Researcher: The target is subtilisin inhibitor 1 from Mesangiospermae, and its sequence here may be a single domain: MAENQQTQSSENQHDELTNSVPVLPRAYGVLLGSTKTEWPECVGLTPDEAEKKIKEDMPRVQIQVVQPNSFVTMDFNKGRVRLYLDASGKVERPPRIG
The binder is a 117-residue nanobody, counted straight along the chain, and it starts as: QVQLQESGGGLVQPGGSLRLSCAASGFTISDNALRWYRQAPGEEREFVAFIYKDGDTKNYADSVKGRFTISRDNGKNTLYLQMNSLKPEDTAVYFCVALGPGRGDSWGQGTQVTVSS

Structure prediction before any mutation:
């Protein structure tokens, strides 16, 4: 299976919501969707809710939940998305690949 | 010097409305995602509302959905929170936050909102 670093096939949502605007071939839509690297729509969600949304785009993504004030490694991992939580346990900033 | 200054807080009766403002100086907010937090005495800071750089991607805590509206005016370098149908449980100090790179956020000093008859 192709690495879904870009999108993963969340293209399905595009399928449902944009089917009435099918000018672009599905392949193009998938390619464009595969470039998503940040999920601002997840801010304020619980980690479970955020994980679900991110996995719609990257089904094989590794989710690392980061508690307040916890240290993280300074590496980059294209298959990982970190969820930084605020004190109330909600996602505090847009999740992103790395 | 980077600063965020909240205003518009005060005492209001249940069911009333307030509009909070957060003016930024020393930087331009157009590149920042922005948040409102609140903190009641003896409690942890609680997420209230979020607005992304695009001005369109927004999210709210469940406890304020339908009552509060976050907005930004990049031309005035200001973030807003319109608070309607206020309840005693909304009583808190409200902080605006500009999200920085990494975890280097800028915080305002806070403005008190008190909802009481």
């Amino acid at each position: 299976m192709a690495e879904n670093q870009q999108t993963q096939s969340s293209e399905n949502q595009h399928d449902e919501l944009t089917n009435s605007v099918p000018v672009l071939p599905r392949a193009y839509g998938v390619l464009l969707g595969s470039t998503k690297t940040e999920w601002p729509e997840c801010v304020g969600l619980t980690p479970d809710e955020a994980e679900k949304k991110i996995k719609e785009d990257m089904p094989r993504v590794q989710i690392q939940v980061v508690q307040p004030n916890s240290f993280v490694t300074m590496d980059f991992n294209k298959g990982r998305v970190r969820l930084y939580l605020d004190a109330s346990g909600k996602v505090e900033r847009p999740p992103r690949i790395g | 010097q980077v600063q965020l200054q909240e205003s518009g807080g005060g005492l209001v009766q249940p069911g009333g409305s307030l509009r909070l403002s957060c003016a930024a100086s020393g930087f331009t907010i157009s590149d920042n995602a922005l948040r409102w937090y609140r903190q009641a005495p003896g409690e942890e800071r609680e997420f209230v509302a979020f607005i992304y750089k695009d001005g369109d991607t927004k999210n709210y805590a469940d406890s304020v959905k339908g009552r509060f509206t976050i907005s930004r005016d990049n031309g005035k370098n200001t973030l807003y929170l319109q608070m309607n149908s206020l309840k005693p449980e909304d009583t808190a100090v409200y902080f605006c936050v500009a999200l920085g790179p990494g975890r280097g956020d800028s915080w305002g000093q806070g403005t008190q909102v008190t909802v009481s008859s």
Which part of the target does it cover?

Modeller: In the model, a mixed patch. Target P40, V43 and P94 offer greasy surface, E38, E41, D86 and E92 carry negative charge, and R93 is positive. The binder's F50 (CDR2) packs against P40, V43 and P94. Nearby, Y52 H-bonds target E38, and N59 H-bonds the backbone of V43. In CDR1, R35 forms a salt bridge with D86. In CDR3, L99 packs on R93, D105 forms a salt bridge with it, and R103 reaches the backbone of S70. From the framework, F47 packs on V43 and G44, and Y37 on D86.

Researcher: How far can this be trusted?

Modeller: Structures and rankings alike come from a prediction model; they are plausible estimates, and nothing here is measured. Each mutant is built on the incumbent, the best design so far, and compared with it.

Researcher: The first mutant carries three mutations: Y to F at position 52, R to V at position 103 and D to Y at position 105. Y52 H-bonds target E38 and packs on E38, P40 and P94. R103 H-bonds the backbone of S70 and packs on Y84, while D105 pairs with R93. What happens?

Modeller: It ranks far lower, so the starting design stays the incumbent. The model finds no reliable placement for the mutant, so there are no new contacts to read. All three replacements lack the polar or charged group that the old residue used, which may be the trouble, but the blame can't be divided.

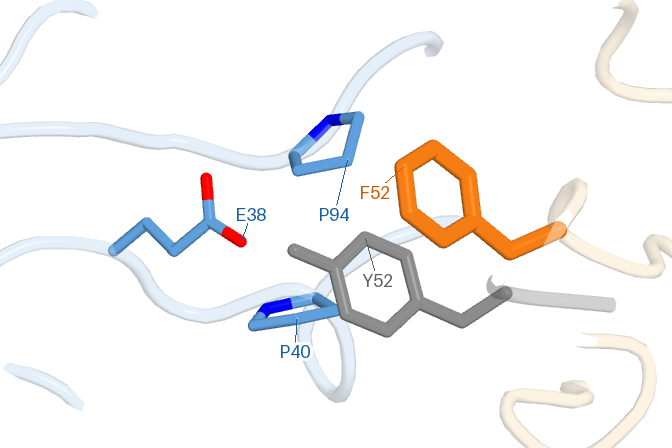
Y52F beside target E38, P40 and P94, with the old side chain in gray, the new one in orange and the target in blue. Only one of the repeated predictions is pictured each time, with dashes for its possible hydrogen bonds; a bond that most other predictions lack is treated as absent in the text.

Researcher: Next, R to E at position 35, N to D at position 59 and L to T at position 99. R35 bridges to target D86 and H-bonds the backbone of E92, N59 H-bonds the backbone of V43, and L99 packs on R93.

Modeller: This mutant also ranks far lower than the incumbent, and its position on the target is left unresolved. A likely contributor is E35, which puts a negative charge where the target already has D86 and E92. The other two mutations may matter as well.

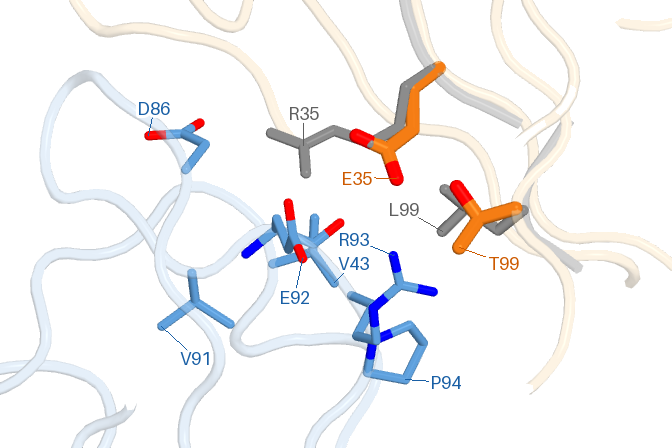
R35E and L99T laid onto the earlier design's pose, near target D86, E92 and R93.

Researcher: Now CDR3 alone: L to F at position 99 with G to S at position 100. L99 packs on target R93, and G100 only grazes it.

Modeller: Far lower again, and the incumbent holds. No dependable interface is predicted. Both new side chains are larger than the old ones, so crowding in this loop is a reasonable guess, though the pair doesn't show which one matters.

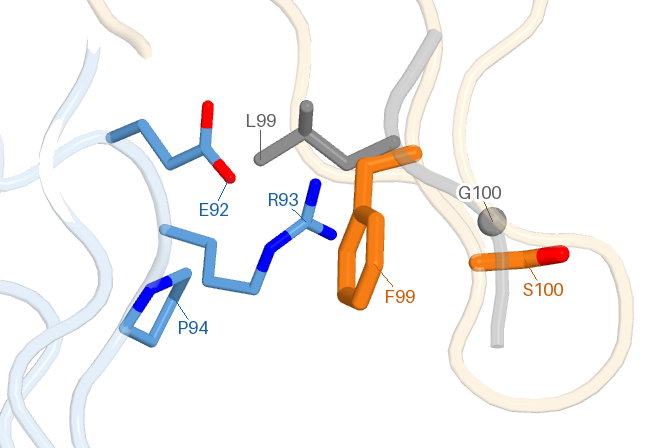
L99F and G100S laid onto the earlier design's pose, near target E92, R93 and P94.

Researcher: What about a single mutation, F to W at position 50? F50 is the CDR2 residue packed against target P40, V43 and P94.

Modeller: The mutant ranks far lower, and here the drop belongs to one mutation. W50 is aromatic too, but the model can't settle how this mutant sits. Since W is bulkier than F, the space beside those target residues is probably too tight for it.

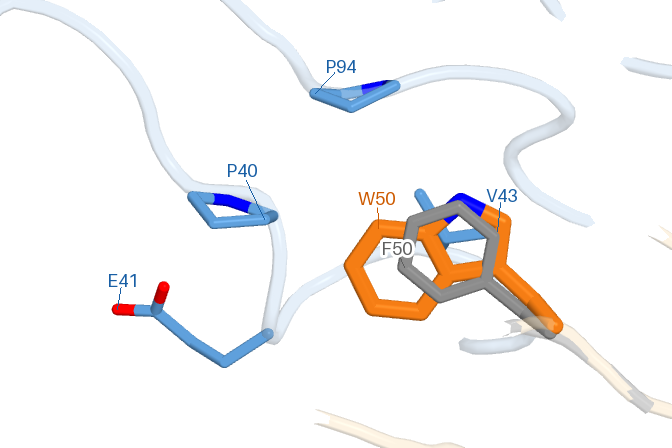
F50W laid onto the earlier design's pose, near target P40, V43 and P94.

Researcher: Then L to I at position 99, again with G to S at position 100. The old contacts are the same: L99 packs on target R93, with G100 at its edge.

Modeller: That one falls far below the incumbent, with no trustworthy arrangement to inspect. I is as greasy as L and about the same size, so bulk at position 99 can't be the whole story. Either S100 or the different shape of I99 could be responsible.

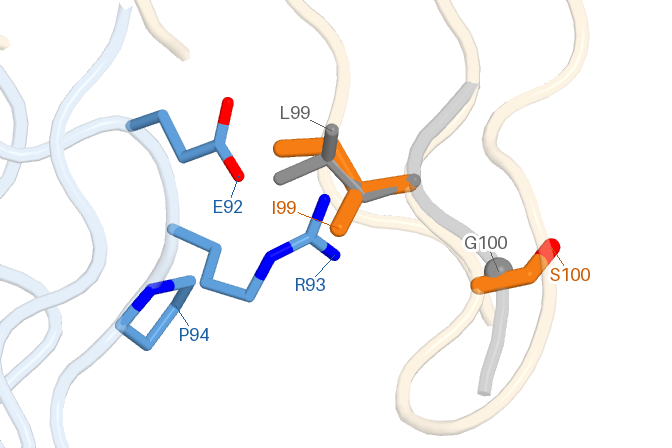
L99I and G100S laid onto the earlier design's pose, near target E92, R93 and P94.

Researcher: Three mutations again: F to Y at position 50, G to P at position 100 and R to K at position 103. F50 packs on target P40, V43 and P94, G100 sits at the edge of R93, and R103 H-bonds the backbone of S70 and packs on Y84.

Modeller: The mutant ranks far lower. The model offers no firm contacts for any of the three. K103 keeps the positive charge, so charge alone doesn't rescue the design. P is much stiffer than G and may disturb the loop, but Y50 and K103 remain equally open suspects.

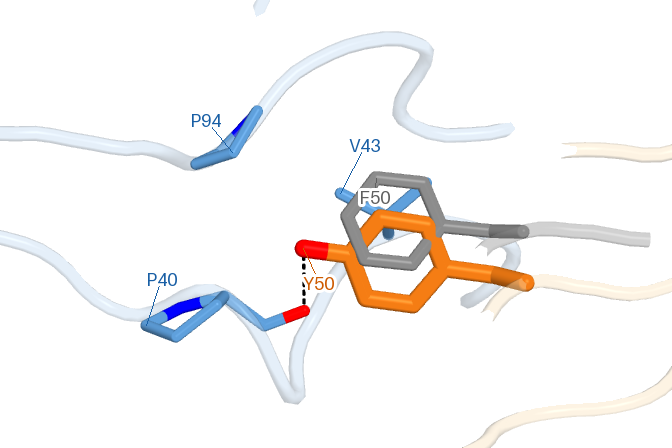
F50Y near target P40, V43 and P94.

Researcher: Suppose Y to F at position 52 and D to Y at position 105 return without any change at position 103. Y52 still H-bonds target E38, and D105 still bridges to R93.

Modeller: The result is far lower, as it was for the triple mutant, and again the binding position is uncertain. So the drop doesn't need a mutation at position 103. F52 can't H-bond E38 and Y105 has no charge to offer R93; either loss, or both, may explain it.

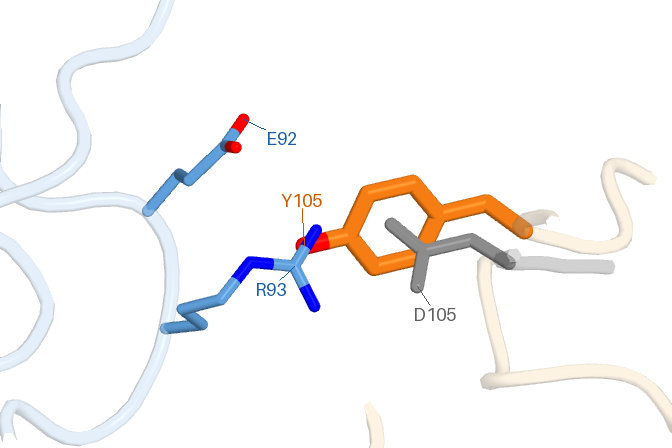
D105Y laid onto the earlier design's pose, near target E92 and R93.

Researcher: Next, R to N at position 35 with T to Y at position 57. R35 has its salt bridge to target D86 and its H-bond to the backbone of E92. T57, in CDR2, packs on P40 and E41.

Modeller: This mutant ranks higher and becomes the incumbent, carrying both mutations forward. N35 keeps the H-bond to the backbone of E92 but gives up the salt bridge, and Y57 packs on the same two target residues as T57. The contacts don't explain the gain, which the two mutations share.

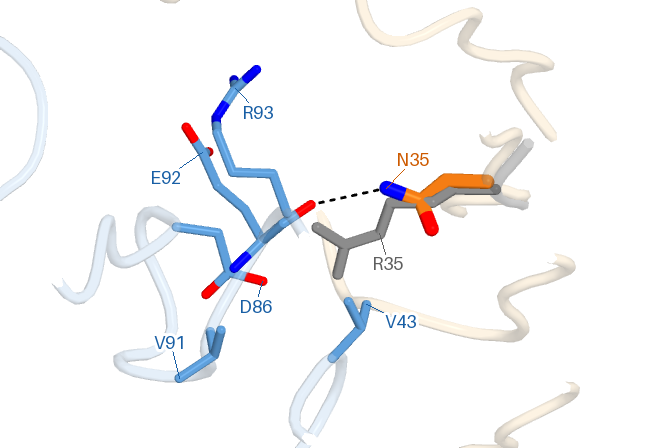
R35N near target D86, E92 and R93.

Researcher: On that design, G to D at position 102 in CDR3. The backbone of G102 H-bonds target R93.

Modeller: It ranks higher, so D102 is kept in the new incumbent. Oddly, the listed H-bond disappears and D102 makes no lasting contact with the target. The gain belongs to this mutation, but the contacts give no reason for it.

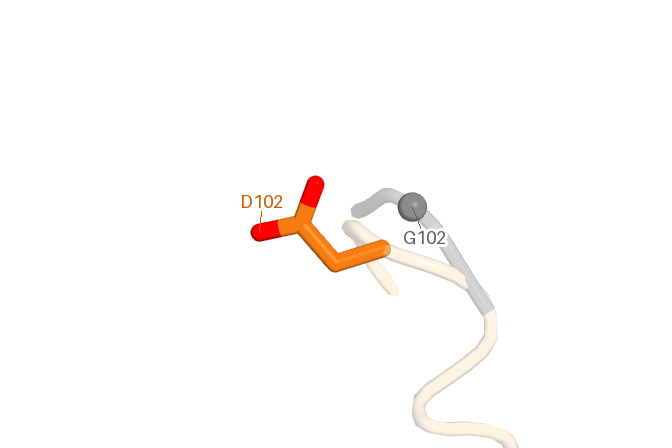
G102D, with no target residue close enough to draw.

Researcher: Now N to Y at position 32, K to Y at position 53, and Y back to T at position 57. N32 and K53 have no steady target contact, while Y57 packs on target P40 and E41.

Modeller: Up again: the mutant ranks higher and all three mutations are carried forward. Y32 and Y53 still make no steady contact, and T57 packs on P40 alone. Nothing at the interface accounts for the improvement, and it can't be assigned to any one of the three.

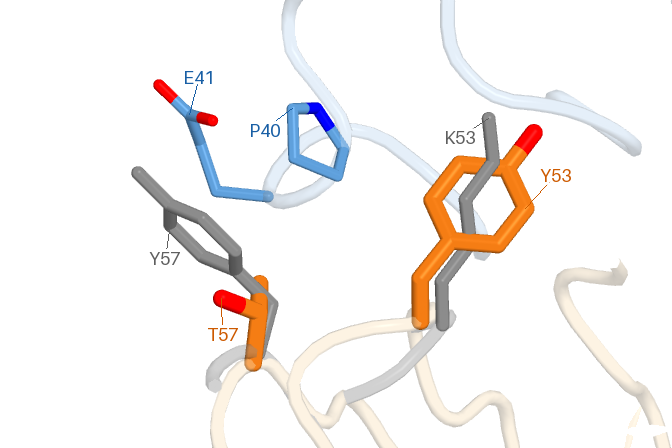
Y57T and K53Y near target P40 and E41.

Researcher: With that incumbent, L to K at position 99. L99 still packs on target R93.

Modeller: It ranks far lower, and the incumbent stays. The model no longer commits to a binding position. K99 brings a positive charge toward the positive R93, so repulsion is a sensible inference, and no other mutation shares the blame.

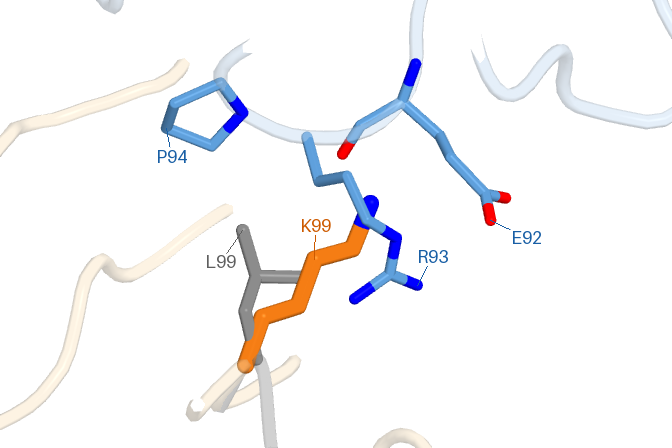
L99K laid onto the earlier design's pose, near target E92, R93 and P94.

Researcher: The same L to K at position 99, now joined by R to F at position 103. In the incumbent, R103 H-bonds the backbone of target S70 and packs on Y84 and R93.

Modeller: Also far lower, with no reliable contacts. K99 is enough to cause such a fall by itself, so F103's share is hidden. All that can be said is that F103, which can't make the side-chain H-bond to S70, doesn't repair the damage.

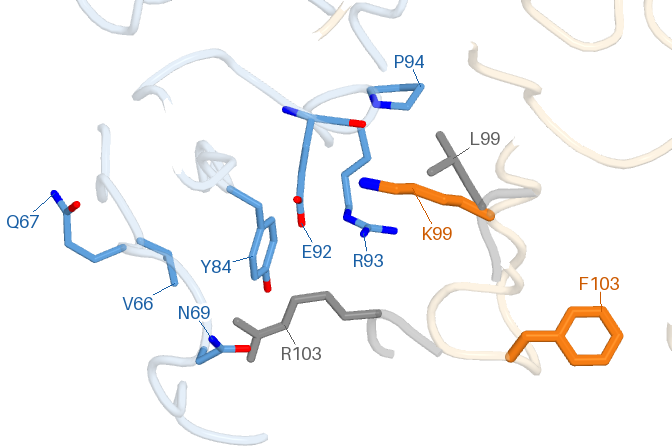
R103F and L99K laid onto the earlier design's pose, near target Y84, E92 and R93.

Researcher: F to Y at position 50 with R to I at position 103? F50 is packed on target P40, V43 and P94, and R103 holds S70, Y84 and R93 as before.

Modeller: The mutant lands far below the incumbent, its placement unsettled. Y50 adds a polar group among greasy neighbors, and I103 loses both the charge and the H-bonding ability of R. Each could hurt, and this pair doesn't separate them.

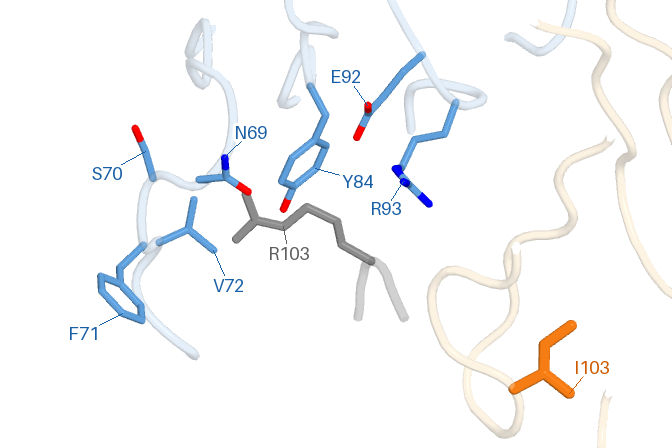
R103I laid onto the earlier design's pose, near target S70, Y84 and R93.

Researcher: G to M at position 100, by itself. G100 is at the edge of target R93.

Modeller: This ranks far lower. M100 finds no steady contact, and the damage appears next door: R103 loses its H-bond to the backbone of S70 and its packing on Y84 and R93. A large side chain in place of G probably shifts the loop that presents R103.

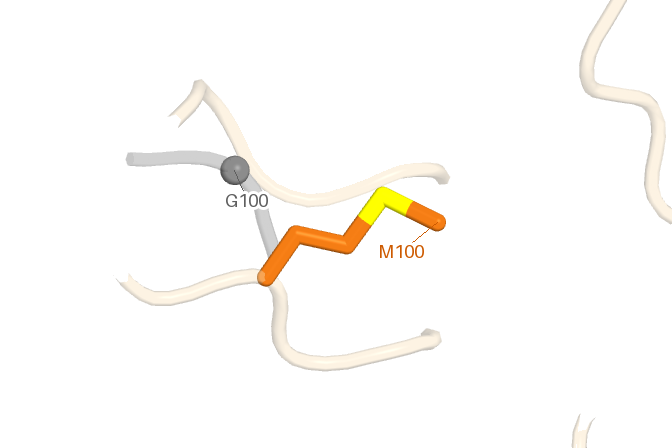
G100M, with no target residue close enough to draw.

Researcher: Next, N to D at position 35 and Y to R at position 52. N35 H-bonds the backbone of target E92. Y52 H-bonds E38 and packs on P40 and P94.

Modeller: Far lower, and the incumbent is unchanged. The predicted interface dissolves into uncertainty. R52 is opposite in charge to E38, yet that doesn't save the mutant. D35 adds negative charge near D86 and E92, a plausible cost, as is losing the aromatic ring at position 52.

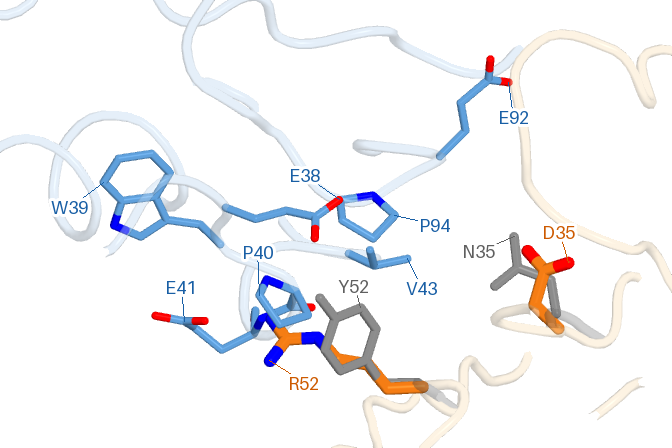
Y52R and N35D laid onto the earlier design's pose, near target E38, P40, E92 and P94.

Researcher: And L to H at position 99 alone, where L99 packs on target R93?

Modeller: It ranks far lower, although the contacts look good. H99 still packs on R93 and even gains an H-bond to the backbone of E92. The contacts don't explain the drop; they show that an added H-bond needn't improve the ranking.

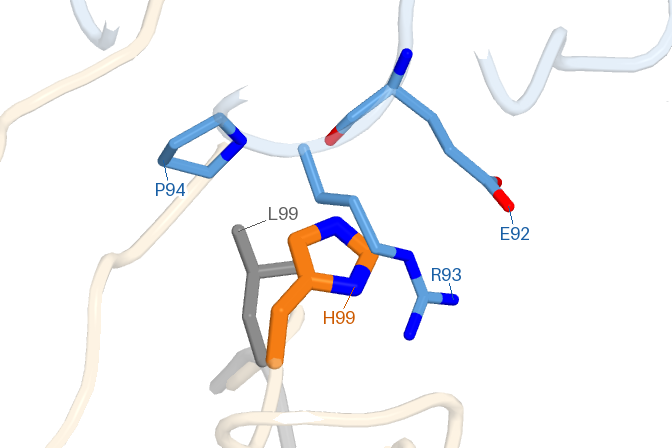
L99H near target E92, R93 and P94.

Researcher: Three together: N to E at position 35, F to D at position 50 and L to I at position 99. N35 H-bonds the backbone of target E92, F50 packs on P40, V43 and P94, and L99 on R93.

Modeller: The mutant ranks far lower, and no contact can be read with confidence. D50 places a charge against a greasy surface, and E35 adds another near acidic target residues. Both are poor matches on paper, but the fall belongs to the whole set.

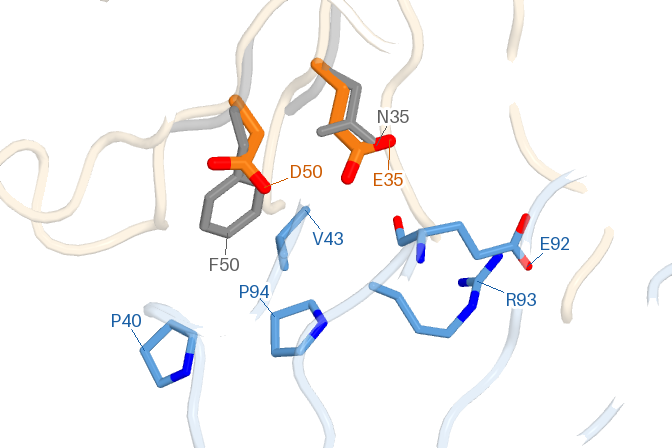
F50D and N35E laid onto the earlier design's pose, near target P40, V43, E92 and P94.

Researcher: Y to D at position 52 with D to G at position 105. Y52 H-bonds target E38 and packs on P40 and P94. D105 bridges to R93, though it also sits near the like-charged E92.

Modeller: It ranks far lower, without a settled interface, so the incumbent stands. D52 probably repels E38, and G105 has no side chain to pair with R93. Removing the like charge near E92 brings no visible benefit, but the two effects can't be told apart.

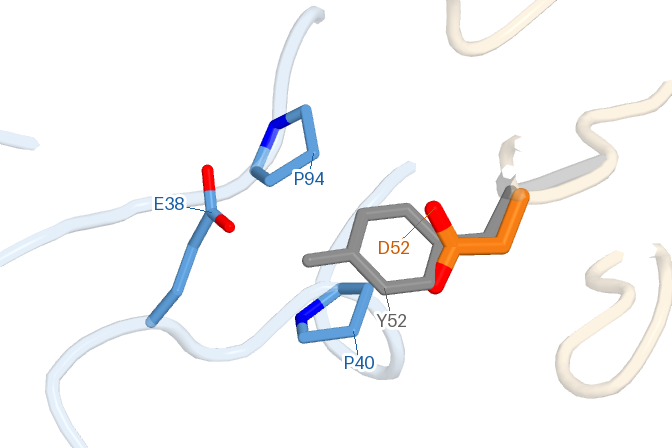
Y52D laid onto the earlier design's pose, near target E38, P40 and P94.

Researcher: Which design stands at the end?

Modeller: The incumbent with Y32, N35, Y53 and D102, and with T57 as at the start. It ranks far higher than the starting design, and its predicted interface is confident. Its sequence is: QVQLQESGGGLVQPGGSLRLSCAASGFTISDYALNWYRQAPGEEREFVAFIYYDGDTKNYADSVKGRFTISRDNGKNTLYLQMNSLKPEDTAVYFCVALGPDRGDSWGQGTQVTVSS

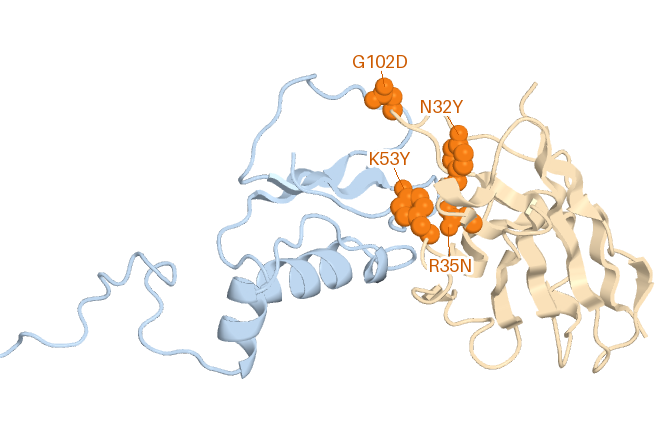
The whole final complex, target pale blue and binder pale orange, with the side chains that differ from the start as orange spheres.

Researcher: So what does this target want from a binder?

Modeller: The predictions favor a snug aromatic at position 50, against target P40, V43 and P94. F serves there; W alone fails, and Y and D appear only in mutants that fall. Position 99 favors L beside R93: K and H each fail alone, while F, I and T fall in company. Position 100 favors G, since M alone costs the neighboring R103 its contacts.

Other preferences are less certain, because their mutations came in groups. They are Y at position 52 for E38, P40 and P94; R at position 103 for the backbone of S70; D at position 105 for R93; and N at position 59 for the backbone of E41 and V43. At position 35, N sits in the better designs, while D and E appear only in falling ones, so extra negative charge near D86 and E92 is best avoided.

D at position 102 helps by itself, and Y at positions 32 and 53 comes with a gain, yet none of them shows a steady target contact. Position 57 tolerates T or Y. The predictions therefore favor keeping the central contacts intact and exploring around them.